# Editing a nanobody against a PqqD family chaperone

The target is a lasso peptide biosynthesis chaperone of the PqqD family from Clostridium butyricum, and the binder is a nanobody of 126 residues.

Target sequence: MNNKKTKINLTLDCEVIRNLEIDDTNIDGETVMMDIENGEYYALNEVGTRVWELTKEKITINNIISILLNEYDVNADQCRESILNFIERLYYDDLIKIA

Starting nanobody: QVQLQESGGGLVQAGGSLRLSCAASERTFSKYIMGWFRQGPGKEREFAAAIGDKGAIKYYADSVKGRFTISRDNDKNTVYLQMNSLKPDDTAVYYCAASEQFIVITDGRESDYDYWGQGTQVTVSS

A model of the two together, with the target as the first chain:
Amino acid sequence: MNNKKTKINLTLDCEVIRNLEIDDTNIDGETVMMDIENGEYYALNEVGTRVWELTKEKITINNIISILLNEYDVNADQCRESILNFIERLYYDDLIKIA
Amino acid sequence: QVQLQESGGGLVQAGGSLRLSCAASERTFSKYIMGWFRQGPGKEREFAAAIGDKGAIKYYADSVKGRFTISRDNDKNTVYLQMNSLKPDDTAVYYCAASEQFIVITDGRESDYDYWGQGTQVTVSS
């Protein structure tokens, strides 16, 4: 494959939306996503699944963080770091778009 | 910090079966995604199987699909790998691995896993 992704600098104000062309299945709060074009699939835990659901429509990273802090018992710095790392990985794998 | 200890390795004839166990030292085991990796002689370590934190999603490398079954018992903090129809090519050190991330995404990359056991040797004779 000859694809090259642009390096990104994510900020909390960035708006994101998941790639709606990706097939997914939810089983008991866990998600499997399939990128048929690249023959890849991915598994998400419960929290990853929640974020995947939130990004069905355009949403800022800051709003994702706020929602997770209200829904889970997690430290704010840890949540922010986890979300930024997660979004970055989704971006490089073409699973999410930055608006 | 979780400590992982594999057991159940050994010598088995081709066509045979073996069950590996991996005991975890932490009461938060139920939050971990667990995986098994293996490293054959002269080869790089490769993904074999993974199981979600609730045990609902399981996935396997193509080389073991249909022959290996991963499972977990969250009450015992243990993950298992049932290996059936073993072949000489399955000879490897098998490693248990765990991901502690708040948000977990995995496609079988080693970098998705934070903690690793010491490994247990499986040898399949022809």
């Amino acid at each position: 494959m000859n694809n090259k992704k642009t390096k990104i600098n994510l900020t909390l104000d960035c708006e994101v939306i998941r790639n709606l062309e990706i097939d997914d299945t939810n089983i008991d709060g866990e998600t499997v996503m399939m990128d048929i074009e690249n023959g890849e699939y991915y598994a998400l835990n419960e929290v990853g699944t929640r974020v995947w659901e939130l990004t069905k429509e355009k949403i800022t990273i800051n709003n994702i963080i706020s929602i997770l802090l209200n829904e889970y018992d997690v430290n704010a710095d840890q949540c922010r770091e986890s979300i930024l790392n997660f979004i970055e990985r989704l971006y490089y794998d073409d699973l999410i778009k930055i608006a | 910090q979780v400590q992982l200890q594999e057991s159940g390795g050994g010598l088995v004839q081709a066509g045979g079966s073996l069950r590996l166990s991996c005991a975890a030292s932490e009461r938060t085991f139920s939050k971990y995604i667990m995986g098994w990796f293996r490293q054959g002689p002269g080869k790089e370590r490769e993904f074999a199987a993974a199981i979600g934190d609730k045990g609902a999603i399981k996935y396997y490398a193509d080389s073991v699909k249909g022959r290996f079954t991963i499972s977990r018992d969250n009450d015992k903090n243990t993950v298992y790998l049932q290996m059936n129809s073993l072949k000489p090519d399955d000879t490897a050190v098998y490693y248990c691995a765990a991901s502690e991330q708040f948000i977990v995404i995995t496609d079988g990359r080693e970098s998705d896993y934070d903690y690793w056991g010491q490994g247990t040797q499986v040898t399949v004779s022809s």

All structures and binding changes described here are computed, not measured. Residues are numbered sequentially along each chain, not by an antibody scheme.

The starting design sits on the target through CDR2 and CDR3. In CDR2, K54, A56 and I57 lie against the target around I27 and E30, while D53 is close to the like charges of target E30 and E46. In CDR3, F102 and I103 cover a largely hydrophobic patch that includes target V47, V74, I83 and F86. The backbones of binder V104 and T106 pair with those of target N45 and A43, and binder D107, R109 and D112 form salt bridges with target R89 or D93. Each mutant is compared with the baseline, the best design up to that point.

Mutant 1. With K31D/K54L/Q101N, the binder is predicted to bind the target far more tightly. In CDR2, L54 keeps the lysine's packing and backbone hydrogen bond with target E30 and also rests on target G29. D31 in CDR1 grazes target N45, where the lysine had no steady partner, and N101 in CDR3 grazes it as the glutamine did. The pose shifts: binder I57 leaves target T31 and V32, and binder F29 settles on target V47, Y72 and V74. Burying that aromatic ring may explain the gain, though no single edit can be credited. All three are carried forward as the new baseline.

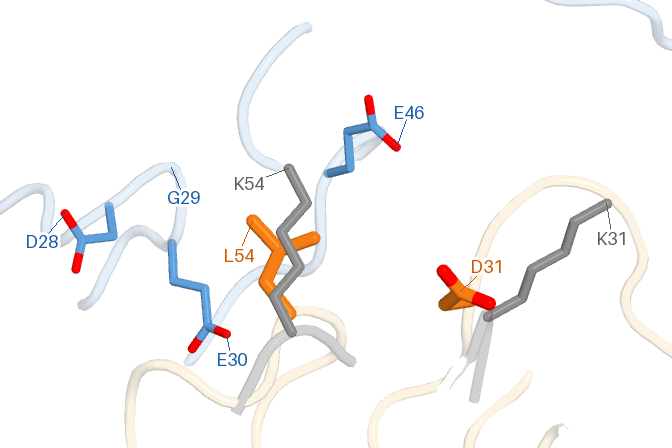
K54L and K31D are shown with target D28, G29, E30 and E46, with old side chains in gray, new ones in orange and target residues in blue. Throughout, dashed lines are the polar contacts of just the one model drawn; the description keeps to bonds found in a majority of the models.

Mutant 2. The G52S/L54I variant is expected to bind far less strongly. In CDR2, S52 makes a hydrogen bond to target E30, which the glycine only brushed, while I54 stays on E30 but loses the leucine's contact with target G29. The backbones of binder G55 and A56 give up their hydrogen bonds to E30. An added side chain or a branch near the backbone may disturb the way this loop cradles the glutamate. The baseline stays.

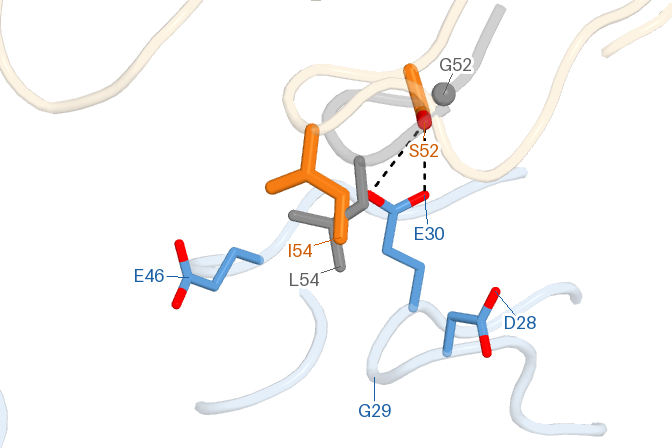
L54I and G52S are shown with target D28, G29, E30 and E46.

Mutant 3. S30Q seems to make little difference to predicted binding. The CDR1 serine only skims target N45, E46 and V47, and the glutamine skims N45 and V47. Small contact gains in CDR2 accompany losses at binder F29. In this pose, position 30 appears peripheral enough to accept a longer polar side chain. The edit is not kept.

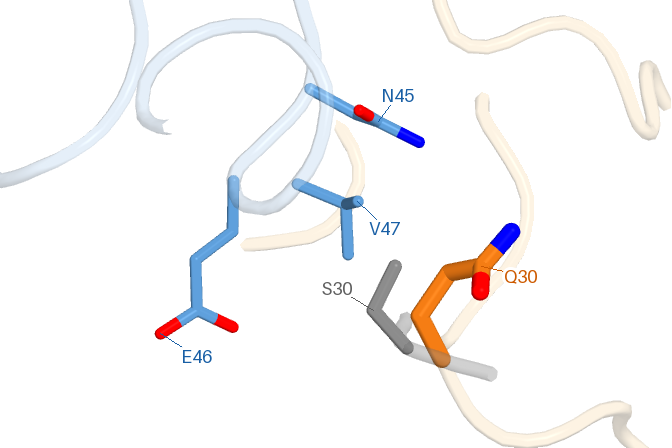
S30Q is shown with target N45, E46 and V47.

Mutant 4. Modeling suggests that, upon I33L, the binder loses much of its affinity. I33 in CDR1 packs against target L44 and N45, whereas the leucine finds no lasting contact. The pose shifts, and binder F29 comes off target V47, Y72 and V74. The two side chains are equally large and similarly hydrophobic, so the position of the branch is probably what matters. I33 stays.

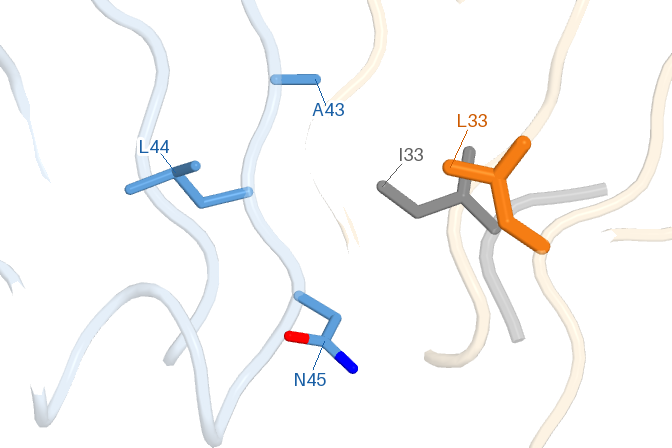
I33L is shown with target A43, L44 and N45.

Mutant 5. The computed consequence of D53N/F102L for complex formation is a loss. N53 retains the aspartate's packing on target N45 and hydrogen bond to the target E46 backbone, without the nearby like charges. L102 keeps most of the phenylalanine's contacts but no longer reaches target S82, and binder F29 again leaves its patch. Any relief of repulsion is evidently not enough, although the two edits cannot be separated here. Neither is kept.

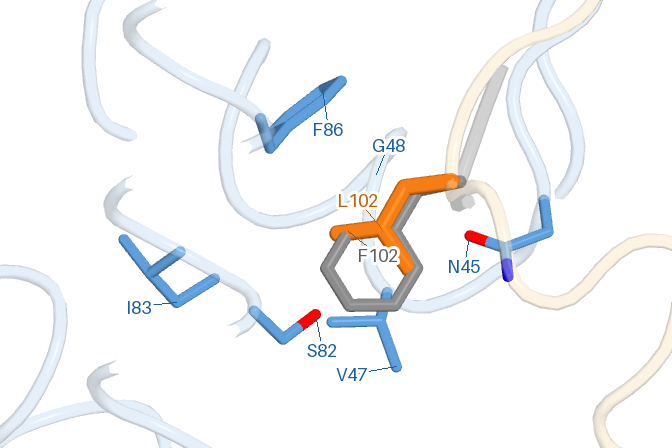
F102L is shown with target N45, V47, G48, S82, I83 and F86.

Mutant 6. D53N/I57E renders the binder far less sticky toward the target in the prediction. No reliable pose emerges, so the new contacts are unknown. In the baseline, D53 bonds to the target E46 backbone and I57 lies on target I27 and E30. A glutamate at 57 would replace hydrophobic packing with a negative charge beside E30, which is a plausible but untested cause. The baseline is unchanged.

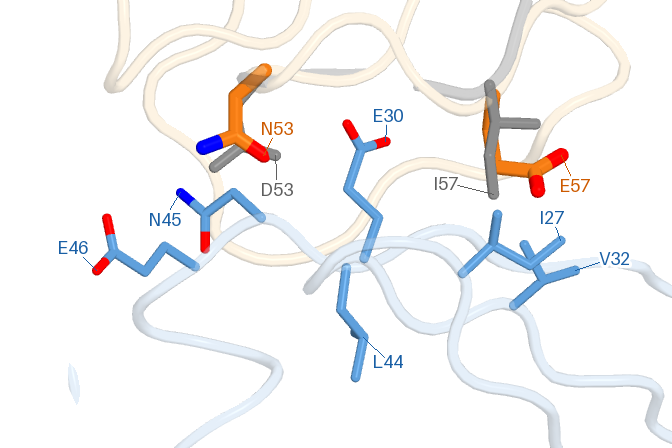
D53N and I57E are shown with target I27, E30, V32, L44, N45 and E46.

Mutant 7. With F29L/D53E/G55A, the binder is expected to bind far less tightly. Again, the complex cannot be placed with confidence. The edits shrink the side chain covering target V47, Y72, V74, C79 and S82, lengthen the acid near target E30 and E46, and add a methyl group where the binder backbone bonds to E30. Any of these could contribute, and none is carried forward.

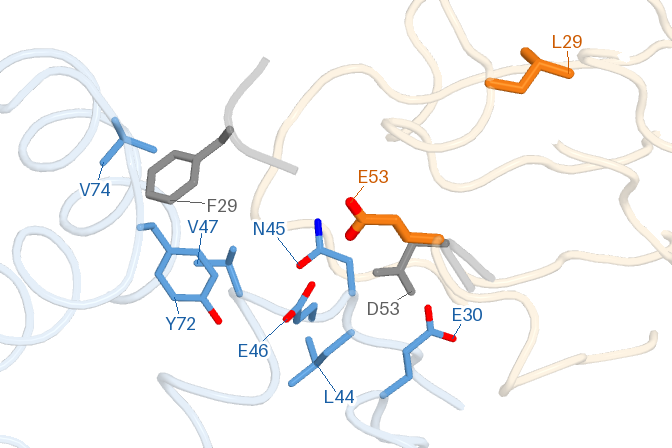
D53E and F29L are shown with target E30, L44, N45, E46, V47, Y72 and V74.

Mutant 8. The A56N/N101Q/F102T variant is predicted to bind much less strongly. N56 trades the alanine's packing on target E30 for packing and a hydrogen bond at target D28, and Q101 remains only lightly engaged. T102 keeps the backbone pairing with target N45 and still touches target F86, but loses target V47, G48 and S82. A small polar side chain likely covers this patch poorly, though the other edits may share the cost. The baseline stays.

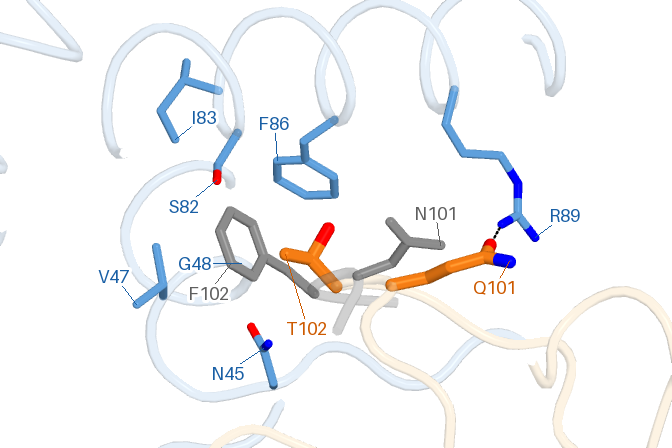
F102T and N101Q are shown with target N45, V47, G48, S82, I83, F86 and R89.

Mutant 9. I105S seems to matter little for modeled binding. The CDR3 isoleucine packs only on target Y42, and the serine brushes target Y41, Y42 and R89. Losing the hydrophobic bulk at no clear cost suggests that it contributes little in this pose. With no gain either, I105 is retained.

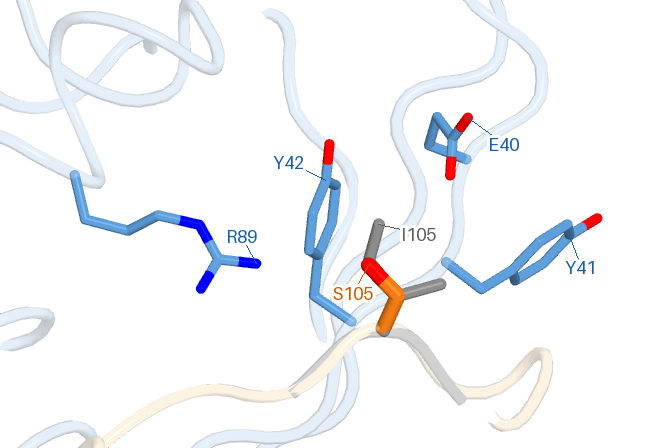
I105S is shown with target E40, Y41, Y42 and R89.

Mutant 10. Modeling suggests that, upon G52S/I105P, the binder suffers a large loss of affinity. P105 rests on target Y42 as the isoleucine did, but neighboring binder T106 loses target A43, perhaps because proline restricts the backbone. S52 again bonds to target E30, while binder I57 loses its backbone bond to that residue. G52S now appears in two large losses, which makes it suspect, but it is not tested alone. Both edits are dropped.

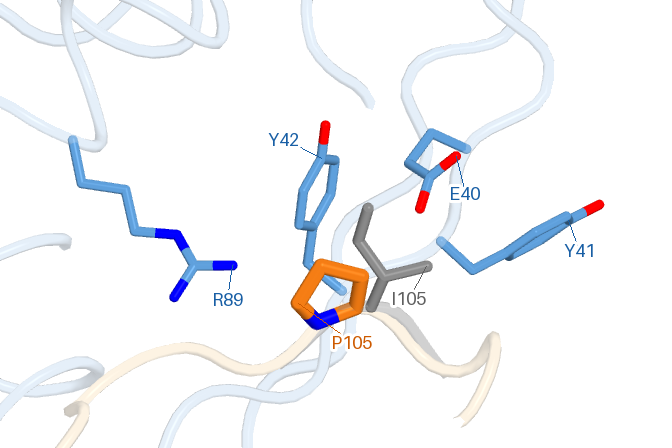
I105P is shown with target E40, Y41, Y42 and R89.

Mutant 11. For F102N, the predicted effect on complex formation is a loss. The asparagine keeps the backbone pairing with target N45 and adds another hydrogen bond to it, yet loses the ring's packing on target G48 and S82. Binder F29 also leaves target V47, Y72 and V74. This single edit suggests that a polar bond does not repay lost aromatic coverage, in line with the mutants carrying leucine or threonine here. F102 stays.

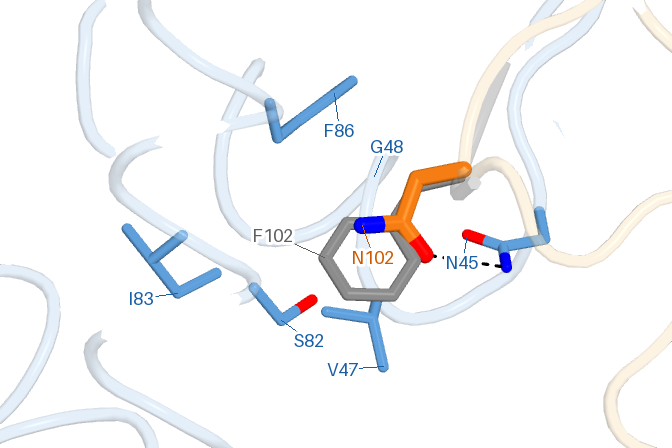
F102N is shown with target N45, V47, G48, S82, I83 and F86.

Mutant 12. D53Q makes the modeled binder much less sticky toward the target. The glutamine keeps the aspartate's contacts with target N45 and E46, sheds the negative charge and gains a backbone hydrogen bond to target E30. These local changes look favorable and do not explain the result. Farther away, binder F29 loses target V47, Y72 and V74, so the longer side chain may unsettle the wider fit. The edit is not kept.

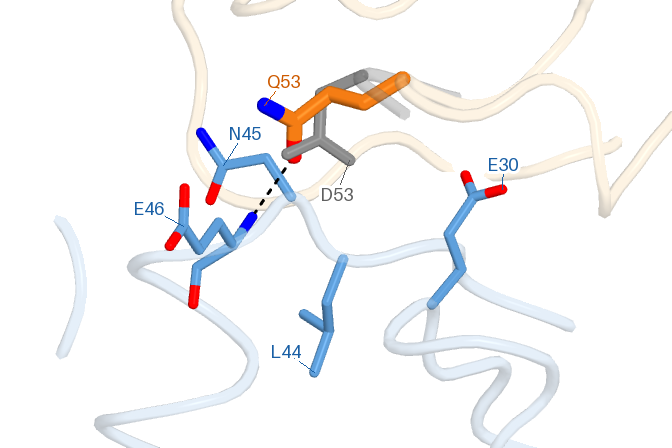
D53Q is shown with target E30, L44, N45 and E46.

Mutant 13. With D53E, the binder is predicted to bind far less tightly. The glutamate also packs on target N45 and bonds to the target E46 backbone, with its charge still near E46, and binder F29 loses the same partners. Since the neutral and charged longer side chains both fare badly, length seems to matter more than charge. D53 stays.

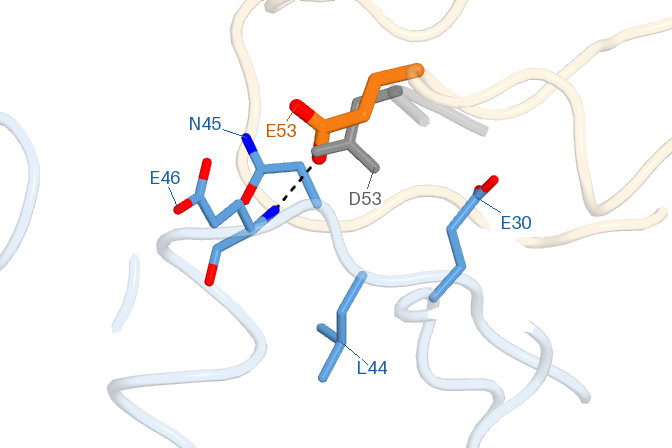
D53E is shown with target E30, L44, N45 and E46.

Mutant 14. The D107R variant is predicted to bind more strongly. In the baseline, this CDR3 aspartate has no stable partner, whereas the long, positive arginine forms a salt bridge with target E40. Binder D31 also gains a backbone hydrogen bond to target N45, and binder I33 reaches target A43. Matching an unpaired target acid is the likely benefit. D107R joins the baseline.

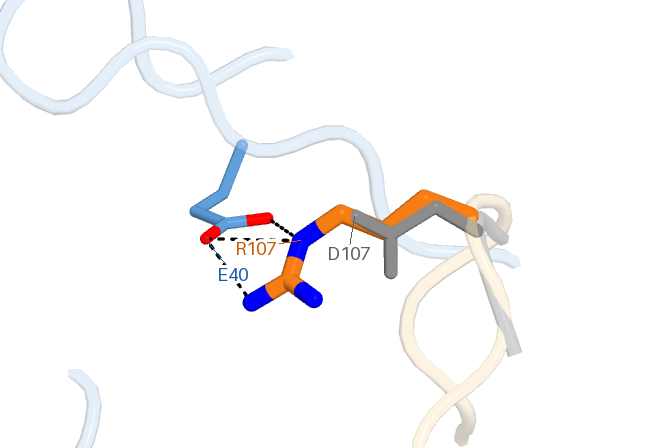
D107R is shown with target E40.

Mutant 15. N101F/T106E seems to help binding in the prediction. N101 packed only on target R89, but F101 pairs its backbone with target N45 and covers target V47, G48, S82, I83 and F86. It thus takes over the site of binder F102, which now lies on target Y42, L44, F86, R89 and L90. E106 bonds to the target Y41 backbone, as the threonine did, but gives up packing on target Y41 through A43 and sits by the like charge of target E40. Seating both rings plausibly drives the gain, although neither edit is isolated. Both enter the baseline.

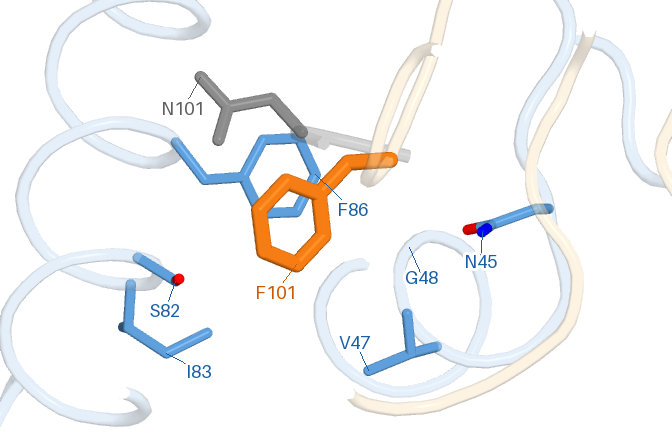
N101F is shown with target N45, V47, G48, S82, I83 and F86, with the old binder laid onto the new pose.

Mutant 16. Modeling suggests that, upon I33K/F101Y/I105V, the binder's affinity falls sharply. K33 keeps the isoleucine's packing and adds a salt bridge to target E30 and a hydrogen bond to the target L44 backbone, but binder G55 and A56 lose their backbone bonds to E30. Y101 bonds to target S82 while leaving target V47, G48 and I83. V105 stays on target Y41 through A43 but loses target V32. The new polar bonds appear to displace more useful contacts, though the cost cannot be assigned to one edit. The baseline stays.

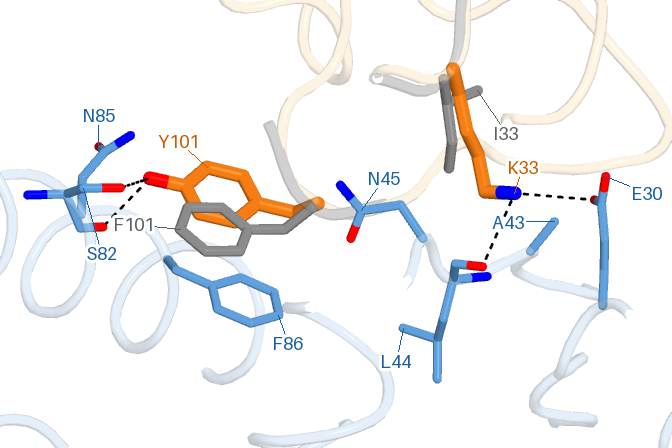
F101Y and I33K are shown with target E30, A43, L44, N45, S82, N85 and F86.

The best design overall is mutant 15, which differs from the start by K31D/K54L/Q101F/T106E/D107R. Its interface is modeled with confidence, and it is predicted to bind far more tightly than the starting nanobody.

Final nanobody: QVQLQESGGGLVQAGGSLRLSCAASERTFSDYIMGWFRQGPGKEREFAAAIGDLGAIKYYADSVKGRFTISRDNDKNTVYLQMNSLKPDDTAVYYCAASEFFIVIERGRESDYDYWGQGTQVTVSS

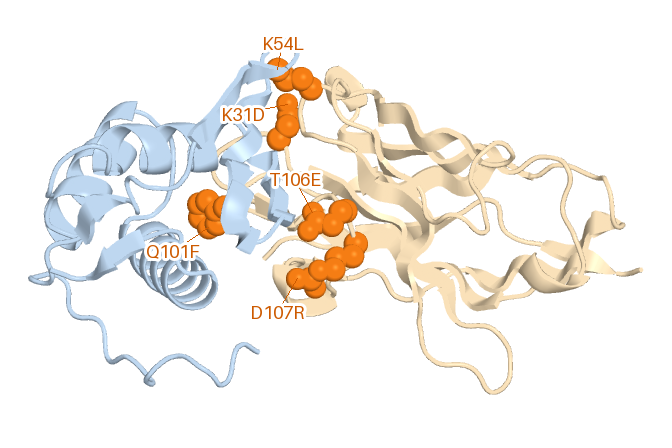
The whole final complex is shown with the target in pale blue, the binder in pale orange and the side chains that differ from the start as orange spheres.

For this target, the predictions favor aromatic, nonpolar coverage of the helical face: binder F29 on target V47, Y72 and V74, F101 on target V47, I83 and F86, and F102 between target Y42 and L90. Alongside these, the CDR3 backbone at 101, 103 and 105 pairs with target N45, A43 and Y41. The predictions also favor isoleucine at binder 33, the short aspartate at 53, and a CDR2 that keeps G52, L54, G55, A56 and I57 around target E30. At the rim, they favor arginine at binder 107 facing target E40, while binder R109 and D114 pair with target D93 and R89.

The predictions disfavor leucine at binder 33, longer side chains at 53, and smaller or polar replacements for the buried rings. Above all, they argue against adding a hydrogen bond or salt bridge at the expense of hydrophobic packing or the backbone's hold on target E30.